Student: The target is a type I restriction modification DNA specificity domain-containing protein from an unclassified Mesotoga, possibly just one domain of it: MRITERKLEEIADVIIGINEARGKKTGEFTYHIVNPADLDDSNDFDRLEPVNLETEVGDHNLVHRDDLLIKRVSPNFVTLVTGEVSNVVVSSNMLIIRCHQSVVPVFLAGYLELRGLEALKHYTERGMTMHSVSKKELNEFLIPLPDLKTQEILGELWFLNKQKRDLLSRLSEKESDHIKSIYIRALSEGRGR

The starting minibinder has 92 residues: GEKEAKKLIRDANNAVTLVALDDEADEEDKKVYKELKKELISKIRNGEFDIKNEKIKSLLKDFLLTLAAIDSPEAKEFYDELKDAIKDALDN

Modelled complex:
């Protein structure tokens, strides 16, 4: 298997999110907006807060299926858009990465998540907490590209692993909530009798 | 109240991210950033937001962390001004 390194700009379009603070008070055009706090595994974009804009957003700047949505500060949060979406945009503190045909989106999502985790670990070890990424910096990232079949295999492994991690995280949270509820009830009943 | 603070902080966060990280911010984007920064700082200093409220405090803390993560003169200036405004408001 041969691996070719390519700059991200050669294999994908990096699209800056919209500046929703600009000119929206009487806007006629309504979109659902994704902010970093809205990134989760559900891809339930219909629940998102609406934004009204004075100018129609071109199709290029709308979120599409197979796009990657990335938080610019702490770029270890990557969400793959897996379903059909309508009238969805991202805020300017996010980026859309739209893969060209030479790249399997789910493979790139996995690689960017792993690279973000390594970068965060590096900064933490040097006493730094976080960093940010510009469009220019992201465009210059070198992406090791195996053949498409290998990309599909690695992408699927990452996707299944991410689903498993999300399930385990939800279970862990429910277990924590359970014991917290027991402590609250027990300590409140002992006092409030 | 909390809804107003949340929206203003989010708008300021989006504006500083655009201006500080990309060559693509135009003059209107820069103007919007300056106005949002001024509005947020002013409202904190004059007590329009209850910064002792745990929700608002959490939002401001998260924003300070975001500003600290952006390596730019704009973000550093905003971080310092916001931190000072919060400190002054809490001391009164």
């Amino acid at each position: 298997m041969r691996i070719t390194e390519r700059k991200l700009e050669e294999i994908a379009d990096v699209i800056i999110g919209i500046n929703e603070a600009r000119g929206k008070k009487t806007g006629e055009f309504t979109y659902h907006i994704v902010n970093p706090a809205d990134l989760d595994d559900s891809n339930d974009f219909d629940r998102l807060e609406p934004v009204n804009l004075e100018t129609e957003v071109g199709d290029h700047n709308l979120v599409h299926r197979d796009d990657l949505l990335i938080k610019r500060v702490s770029p270890n949060f990557v969400t793959l858009v897996t379903g059909e979406v309508s009238n969805v945009v991202v805020s300017s503190n996010m980026l859309i990465i739209r893969c060209h045909q030479s790249v399997v989106p789910v493979f790139l999502a996995g690689y960017l998540e792993l690279r973000g985790l390594e970068a965060l670990k590096h900064y933490t070890e040097r006493g730094m907490t976080m960093h940010s990424v510009s469009k220019k910096e992201l465009n210059e990232f070198l992406i090791p590209l195996p053949d498409l079949k290998t990309q599909e295999i690695l992408g699927e492994l990452w996707f299944l692993n991410k689903q498993k991690r999300d399930l385990l995280s939800r279970l862990s949270e429910k277990e924590s909530d359970h014991i917290k509820s027991i402590y609250i009830r027990a300590l409140s009943e002992g006092r409030g009798r | 109240g909390e809804k107003e603070a949340k929206k203003l902080i989010r708008d300021a966060n989006n504006a500083v991210t655009l201006v500080a990280l990309d060559d693509e911010a135009d003059e209107e984007d820069k103007k919007v950033y300056k106005e949002l920064k001024k509005e947020l700082i002013s409202k904190i200093r004059n007590g329009e937001f209850d910064i002792k409220n745990e929700k608002i405090k959490s939002l401001l803390k998260d924003f300070l962390l975001t500003l600290a993560a952006i390596d730019s003169p704009e973000a550093k200036e905003f971080y310092d001004e916001l931190k000072d405004a919060i400190k002054d408001a809490l001391d009164n």

Where do they meet?

Tutor: The binder's first helix lies along target residues Asn19 to Ala21 and Ser91 to Asn93. An acidic loop follows, facing the target's Arg22, Arg72 and Lys135. The second helix also reaches Arg22, and the third meets target Met130 to Ser132. All structures and changes in binding here are computed, not measured.

Student: In the binder, what about aspartate in place of Asn13 and glutamate in place of Asp22?

Tutor: That mutant comes out far ahead in the prediction and becomes the baseline. Position 13, in the first helix, only grazes target Asn93 either way. In the loop, Glu22 keeps the salt bridge to target Arg72 and the hydrogen bond to the Lys135 backbone, while nestling against Arg72, Ser134 and Lys135. Its extra length may help, though neither change is tested alone.

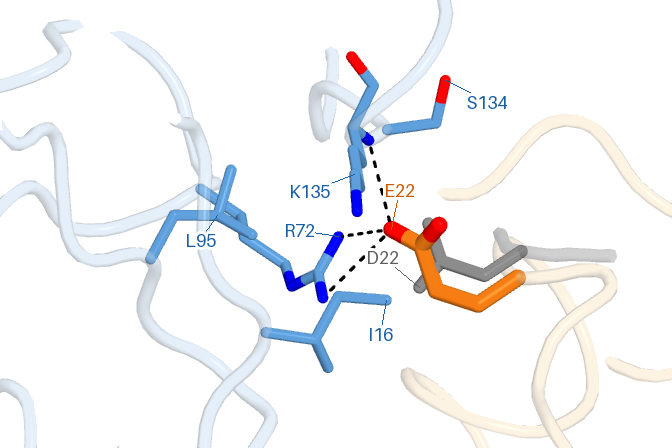
Glutamate in place of Asp22 near Ile16, Arg72 and Lys135, with the old side chain gray, the new orange and target residues blue. Only one of the repeated predictions is pictured each time, with dashes for its possible hydrogen bonds; the discussion ignores those that don't recur across predictions.

Student: Isoleucine in place of Leu18, with arginine in place of Glu28?

Tutor: The prediction puts it about level, so the baseline stays. Ile18, in the first helix, still touches target Asn19 and adds Ser92. Arg28, in the second, gains a salt bridge to target Glu54 but brings positive charge near target Arg22, which may cancel the benefit.

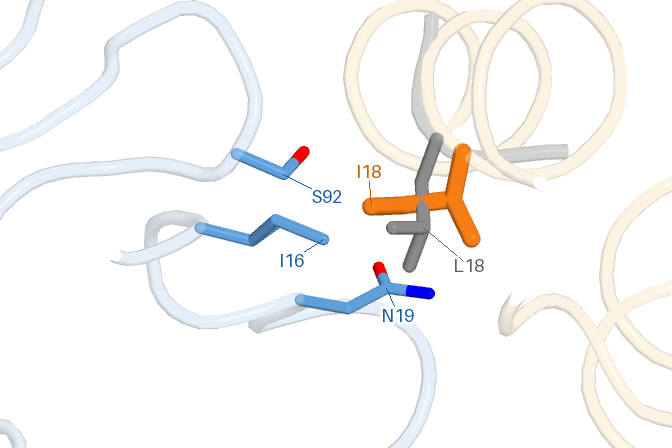
Isoleucine in place of Leu18, beside target Asn19 and Ser92.

Student: Serine in place of Asn14 and tyrosine in place of Glu28?

Tutor: This pair comes out ahead in the prediction, and both changes carry forward. Ser14, in the first helix, gives up hydrogen bonds to target Asn93, keeps those to Ser91 and Ser92, and gains one to Glu20. Tyr28 rests against target Arg22 as glutamate does. A compact hydroxyl and a ring beside arginine are both plausible contributors.

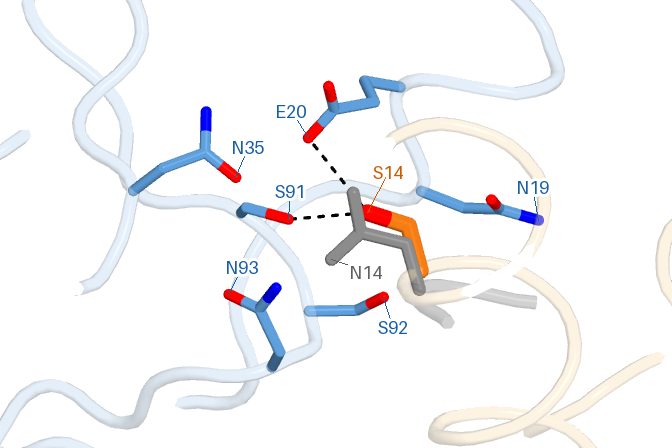
Serine in place of Asn14, among target Glu20, Ser91, Ser92 and Asn93.

Student: Leucine in place of Asp13 and asparagine in place of Asp26?

Tutor: It falls far behind in the prediction. Leu13 touches the same target Asn93, but neutral Asn26 loses the loop's salt bridge to target Arg22. Binder Ser14 also loses its bond to target Ser91. These losses seem to outweigh new contacts, including binder Glu39 pairing with Arg22.

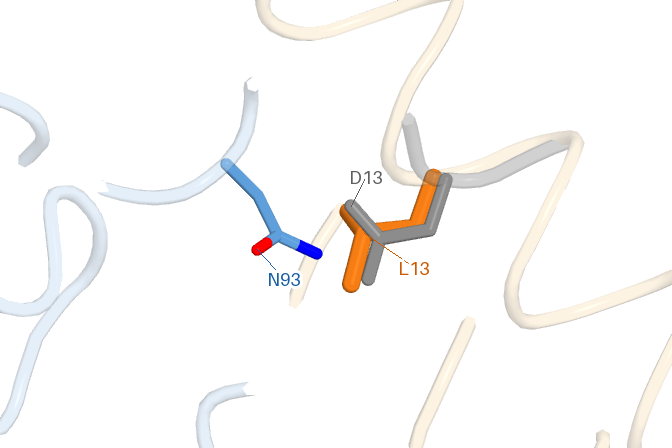
Leucine in place of Asp13, next to target Asn93.

Student: And glutamate in place of Asp26, with arginine in place of Ile70?

Tutor: That comes out well behind the baseline in the prediction. Arg70, just past the third helix, hydrogen-bonds to target Ser132, which isoleucine only brushes. But Glu26 loses the bridge to target Arg22 despite keeping its charge, and the first helix sheds some contacts.

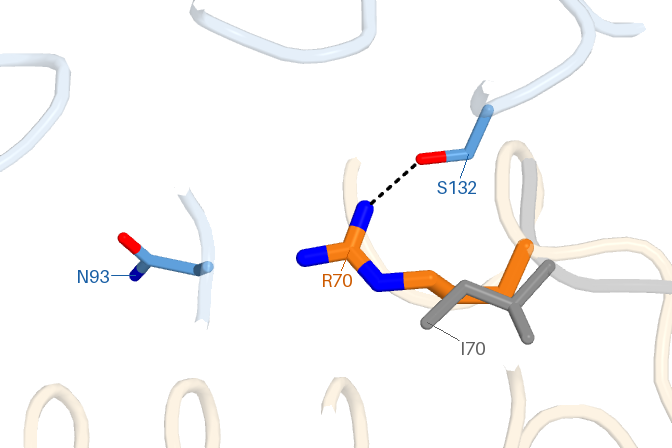
Arginine in place of Ile70, with target Asn93 and Ser132.

Student: Serine in place of Ala15 and valine in place of Ile70?

Tutor: The mutant lands far behind in the prediction, with no reliable binding arrangement. Ala15, in the first helix, and Ile70 make only glancing contact with the target, so the contacts don't explain this.

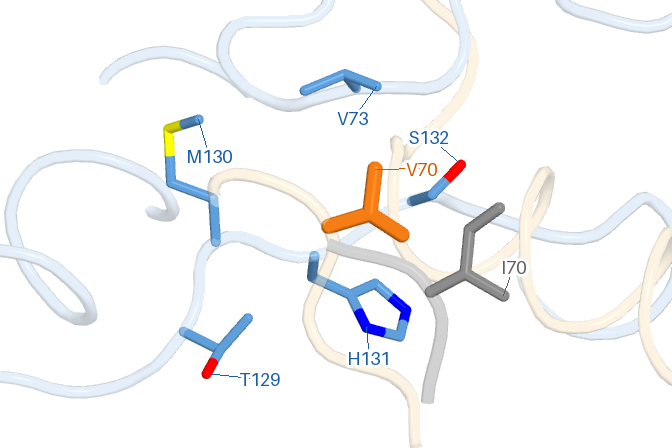
Valine in place of Ile70, laid onto the baseline's pose near target Val73 and Ser132.

Student: Alanine in place of Asp11 and histidine in place of Leu65?

Tutor: In the prediction it comes out ahead, making it the new baseline. Ala11, in the first helix, still touches target Ala21 but removes a negative charge near target Glu20, which now pairs with binder Arg10. In the third helix, His65 reaches target Met130, where leucine has no lasting contact. Either change could be responsible.

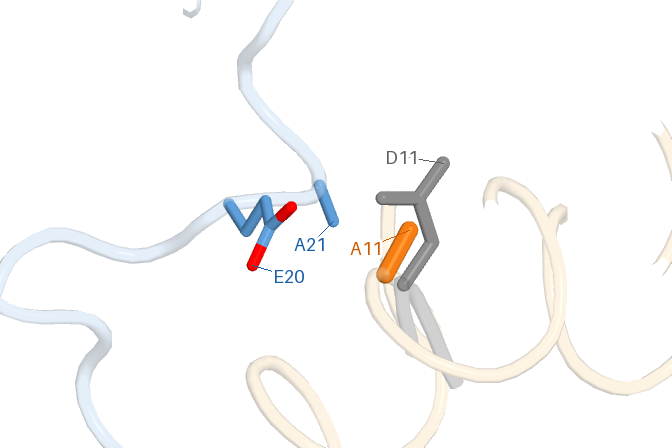
Alanine in place of Asp11, facing target Glu20 and Ala21.

Student: Glutamine in place of Leu18 and serine in place of Ala69?

Tutor: Together they come out far behind in the prediction. Gln18 loses leucine's contact with target Ser92. Ser69, in the third helix, keeps the backbone bond to target Ser132 and adds a side-chain one, but loses alanine's fit against Val73, Met130 and His131. Nonpolar contact appears to be worth more here.

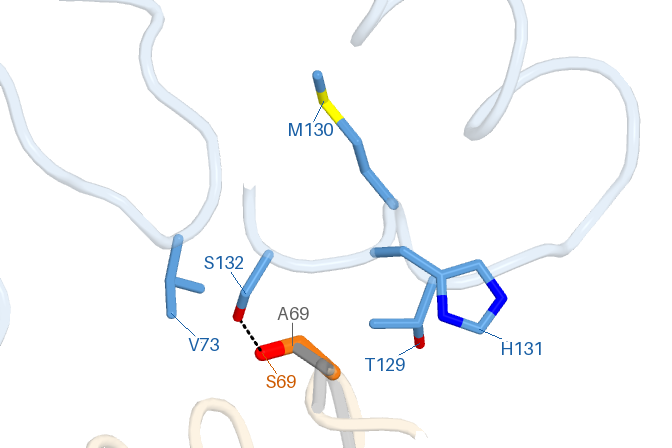
Serine in place of Ala69, by target Val73, Met130, His131 and Ser132.

Student: Lysine in place of Ala11 and isoleucine in place of Leu21?

Tutor: The prediction places this one behind. Lys11 adds contact with target Glu20 and a bond to the Gly23 backbone. Ile21, in the first helix, touches target Ser134 instead of Ser132. The binder's Glu24 loses its salt bridge to target Lys135, perhaps because the branched side chain shifts the nearby loop.

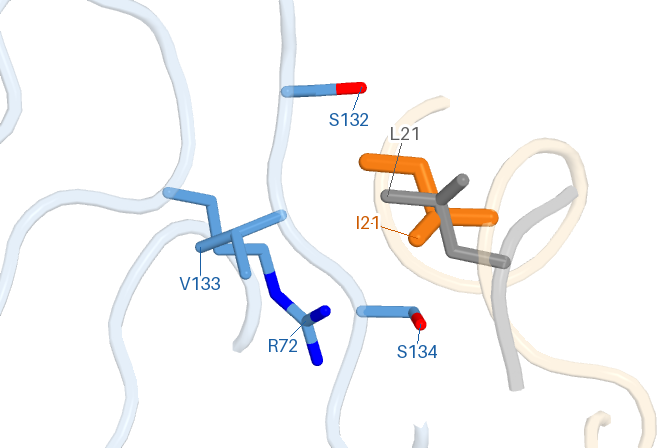
Isoleucine in place of Leu21, near target Ser132 and Ser134.

Student: What of glutamate in place of Ser14 and glutamine in place of Ala15?

Tutor: It comes out behind in the prediction by a wide margin. Gln15 gains a hydrogen bond to target Asn19, but Glu14 loses serine's bond to the target's Ile18 backbone and puts negative charge beside Glu20. Binder Arg10 no longer pairs with Glu20. Repulsion and crowding are both plausible.

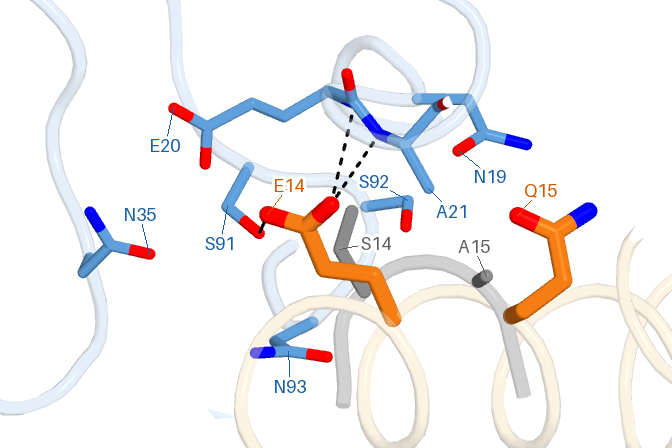
Glutamate in place of Ser14 and glutamine in place of Ala15, near target Asn19, Glu20 and Ser91.

Student: Histidine in place of Ser14 and aspartate in place of Leu21?

Tutor: This mutant is far behind in the prediction and has no trustworthy pose. A ring may not fit where serine bonds to target Ile18, Glu20, Ser91 and Ser92, and aspartate may be a poor substitute for leucine against target Ser132.

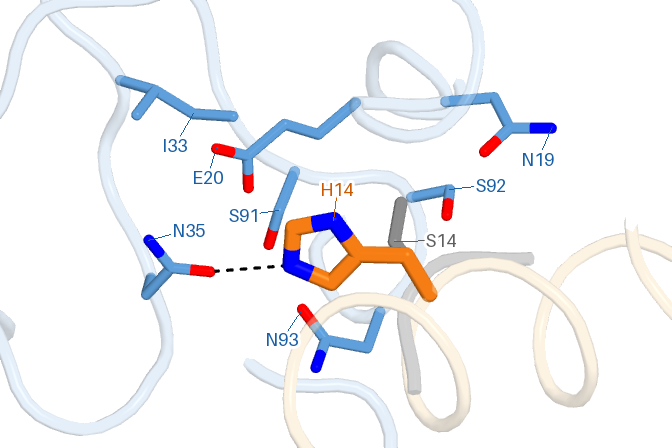
Histidine in place of Ser14, with target Glu20, Ser91 and Ser92.

Student: Methionine in place of Thr17 and aspartate in place of Tyr28?

Tutor: Those come out behind in the prediction. Met17, in the first helix, keeps contact with target Arg72 and Asn93 and adds Val73. Asp28 hardly reaches target Arg22 and loses tyrosine's hydrogen bond to Lys24. Reach may matter more than charge at that position.

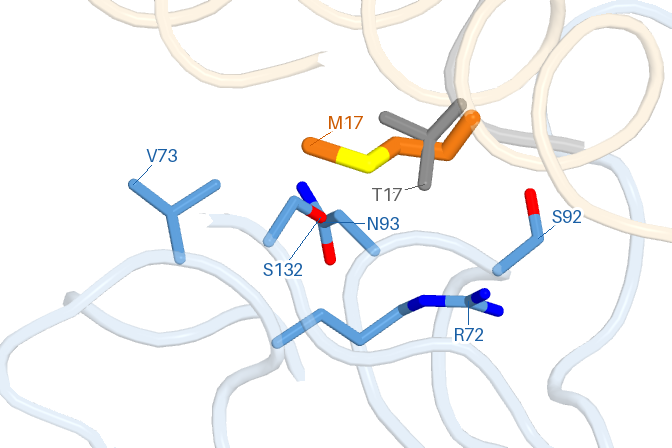
Methionine in place of Thr17, among target Arg72, Val73 and Asn93.

Student: Threonine in place of Ser14 and glutamine in place of Glu24?

Tutor: The prediction leaves it far behind, without a dependable docked structure. Threonine's extra methyl may crowd serine's niche, while neutral glutamine cannot form the loop's salt bridge to target Lys135.

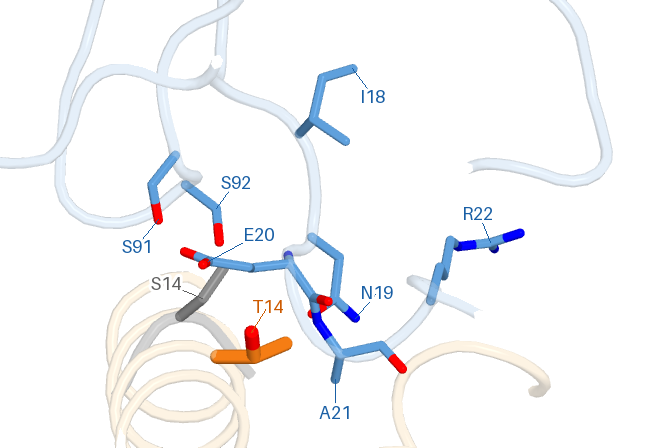
Threonine in place of Ser14, laid onto the baseline's pose near target Glu20, Ser91 and Ser92.

Student: Asparagine in place of Ser14, with aspartate in place of His65?

Tutor: It comes out a long way behind in the prediction. Asn14 bonds to target Ser92 but loses serine's links to Ile18, Glu20 and Ser91, and Asp65 loses contact with target Met130. Both losses probably contribute.

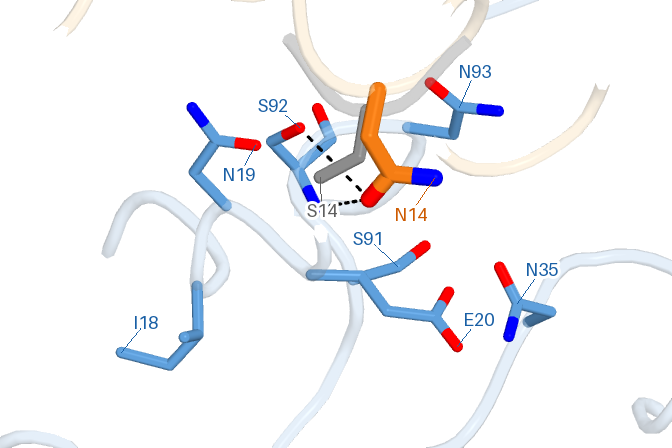
Asparagine in place of Ser14, beside target Ile18, Glu20, Ser91 and Ser92.

Student: Asparagine in place of Asp13 and threonine in place of Glu24?

Tutor: This combination trails in the prediction. Asn13 sits a little more snugly against target Asn93, but Thr24 loses the bridge to target Lys135 and only skims Ile16. A short, neutral side chain seems ill suited to spanning them.

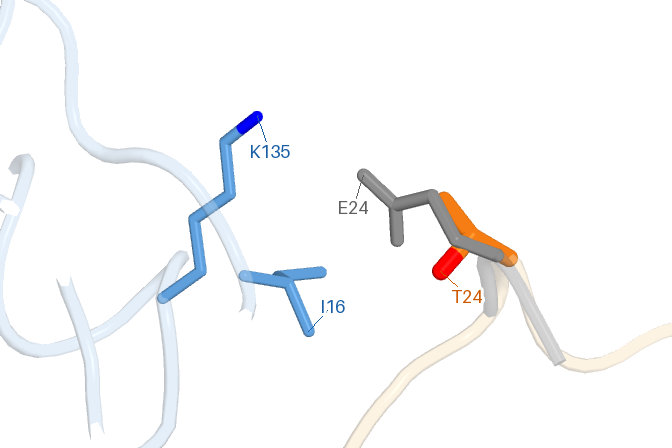
Threonine in place of Glu24, with target Ile16 and Lys135.

Student: Glutamine in place of Ser14 and glutamate in place of Asp26?

Tutor: It comes out far behind in the prediction. Here Glu26 keeps the bridge to target Arg22. Gln14 bonds to target Glu20 and Asn35 but no longer to Ile18 or Ser91, and binder Arg10, Ala11 and Leu18 each lose contact with part of the Asn19 to Ala21 stretch. The longer side chain may push the first helix away.

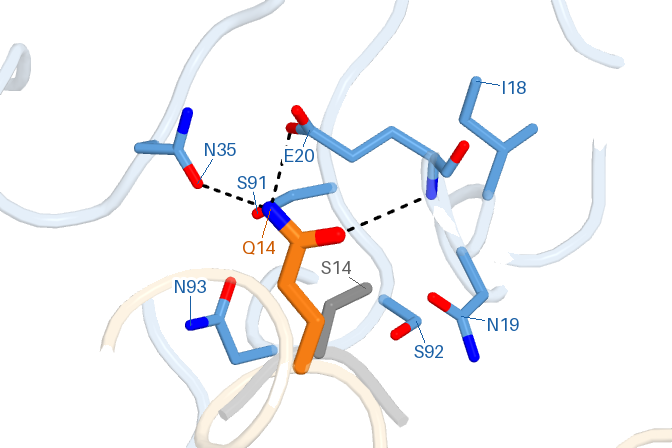
Glutamine in place of Ser14, among target Glu20, Asn35, Ser91 and Ser92.

Student: Which design is best overall?

Tutor: The baseline carrying Ala11, Asp13, Ser14, Glu22, Tyr28 and His65, which comes out far ahead of the start in the prediction, with a confidently modelled interface: GEKEAKKLIRAADSAVTLVALEDEADEYDKKVYKELKKELISKIRNGEFDIKNEKIKSLLKDFLHTLAAIDSPEAKEFYDELKDAIKDALDN

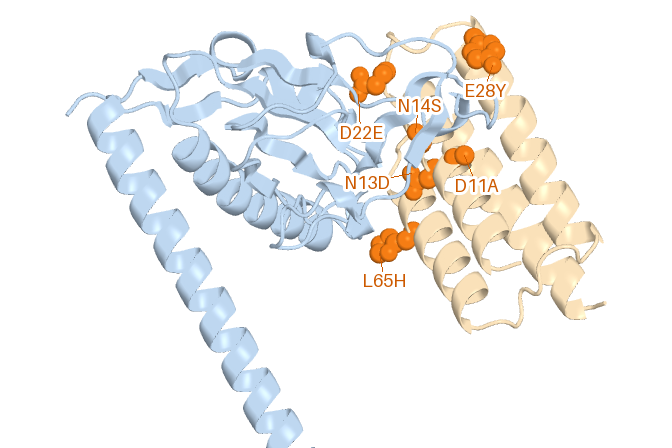
The final complex, target pale blue and binder pale orange, with side chains that differ from the start as orange spheres.

Student: So what does this target want from a binder?

Tutor: The changes come in pairs, so single-position preferences are inferences. The predictions favor binder acids facing the target's basic residues: Glu22 at Arg72, Glu24 at Lys135, and Asp26 and Asp29 at Arg22. Near target Glu20, they favor Arg10, a neutral Ala11 and a small, hydrogen-bonding Ser14. They also favor nonpolar side chains at binder positions 18, 21 and 69, with Tyr28 against target Arg22 and His65 against Met130. They argue against enlarging Ser14, placing acids beside target Glu20, neutralizing the acidic loop, or trading close nonpolar contact for an extra hydrogen bond.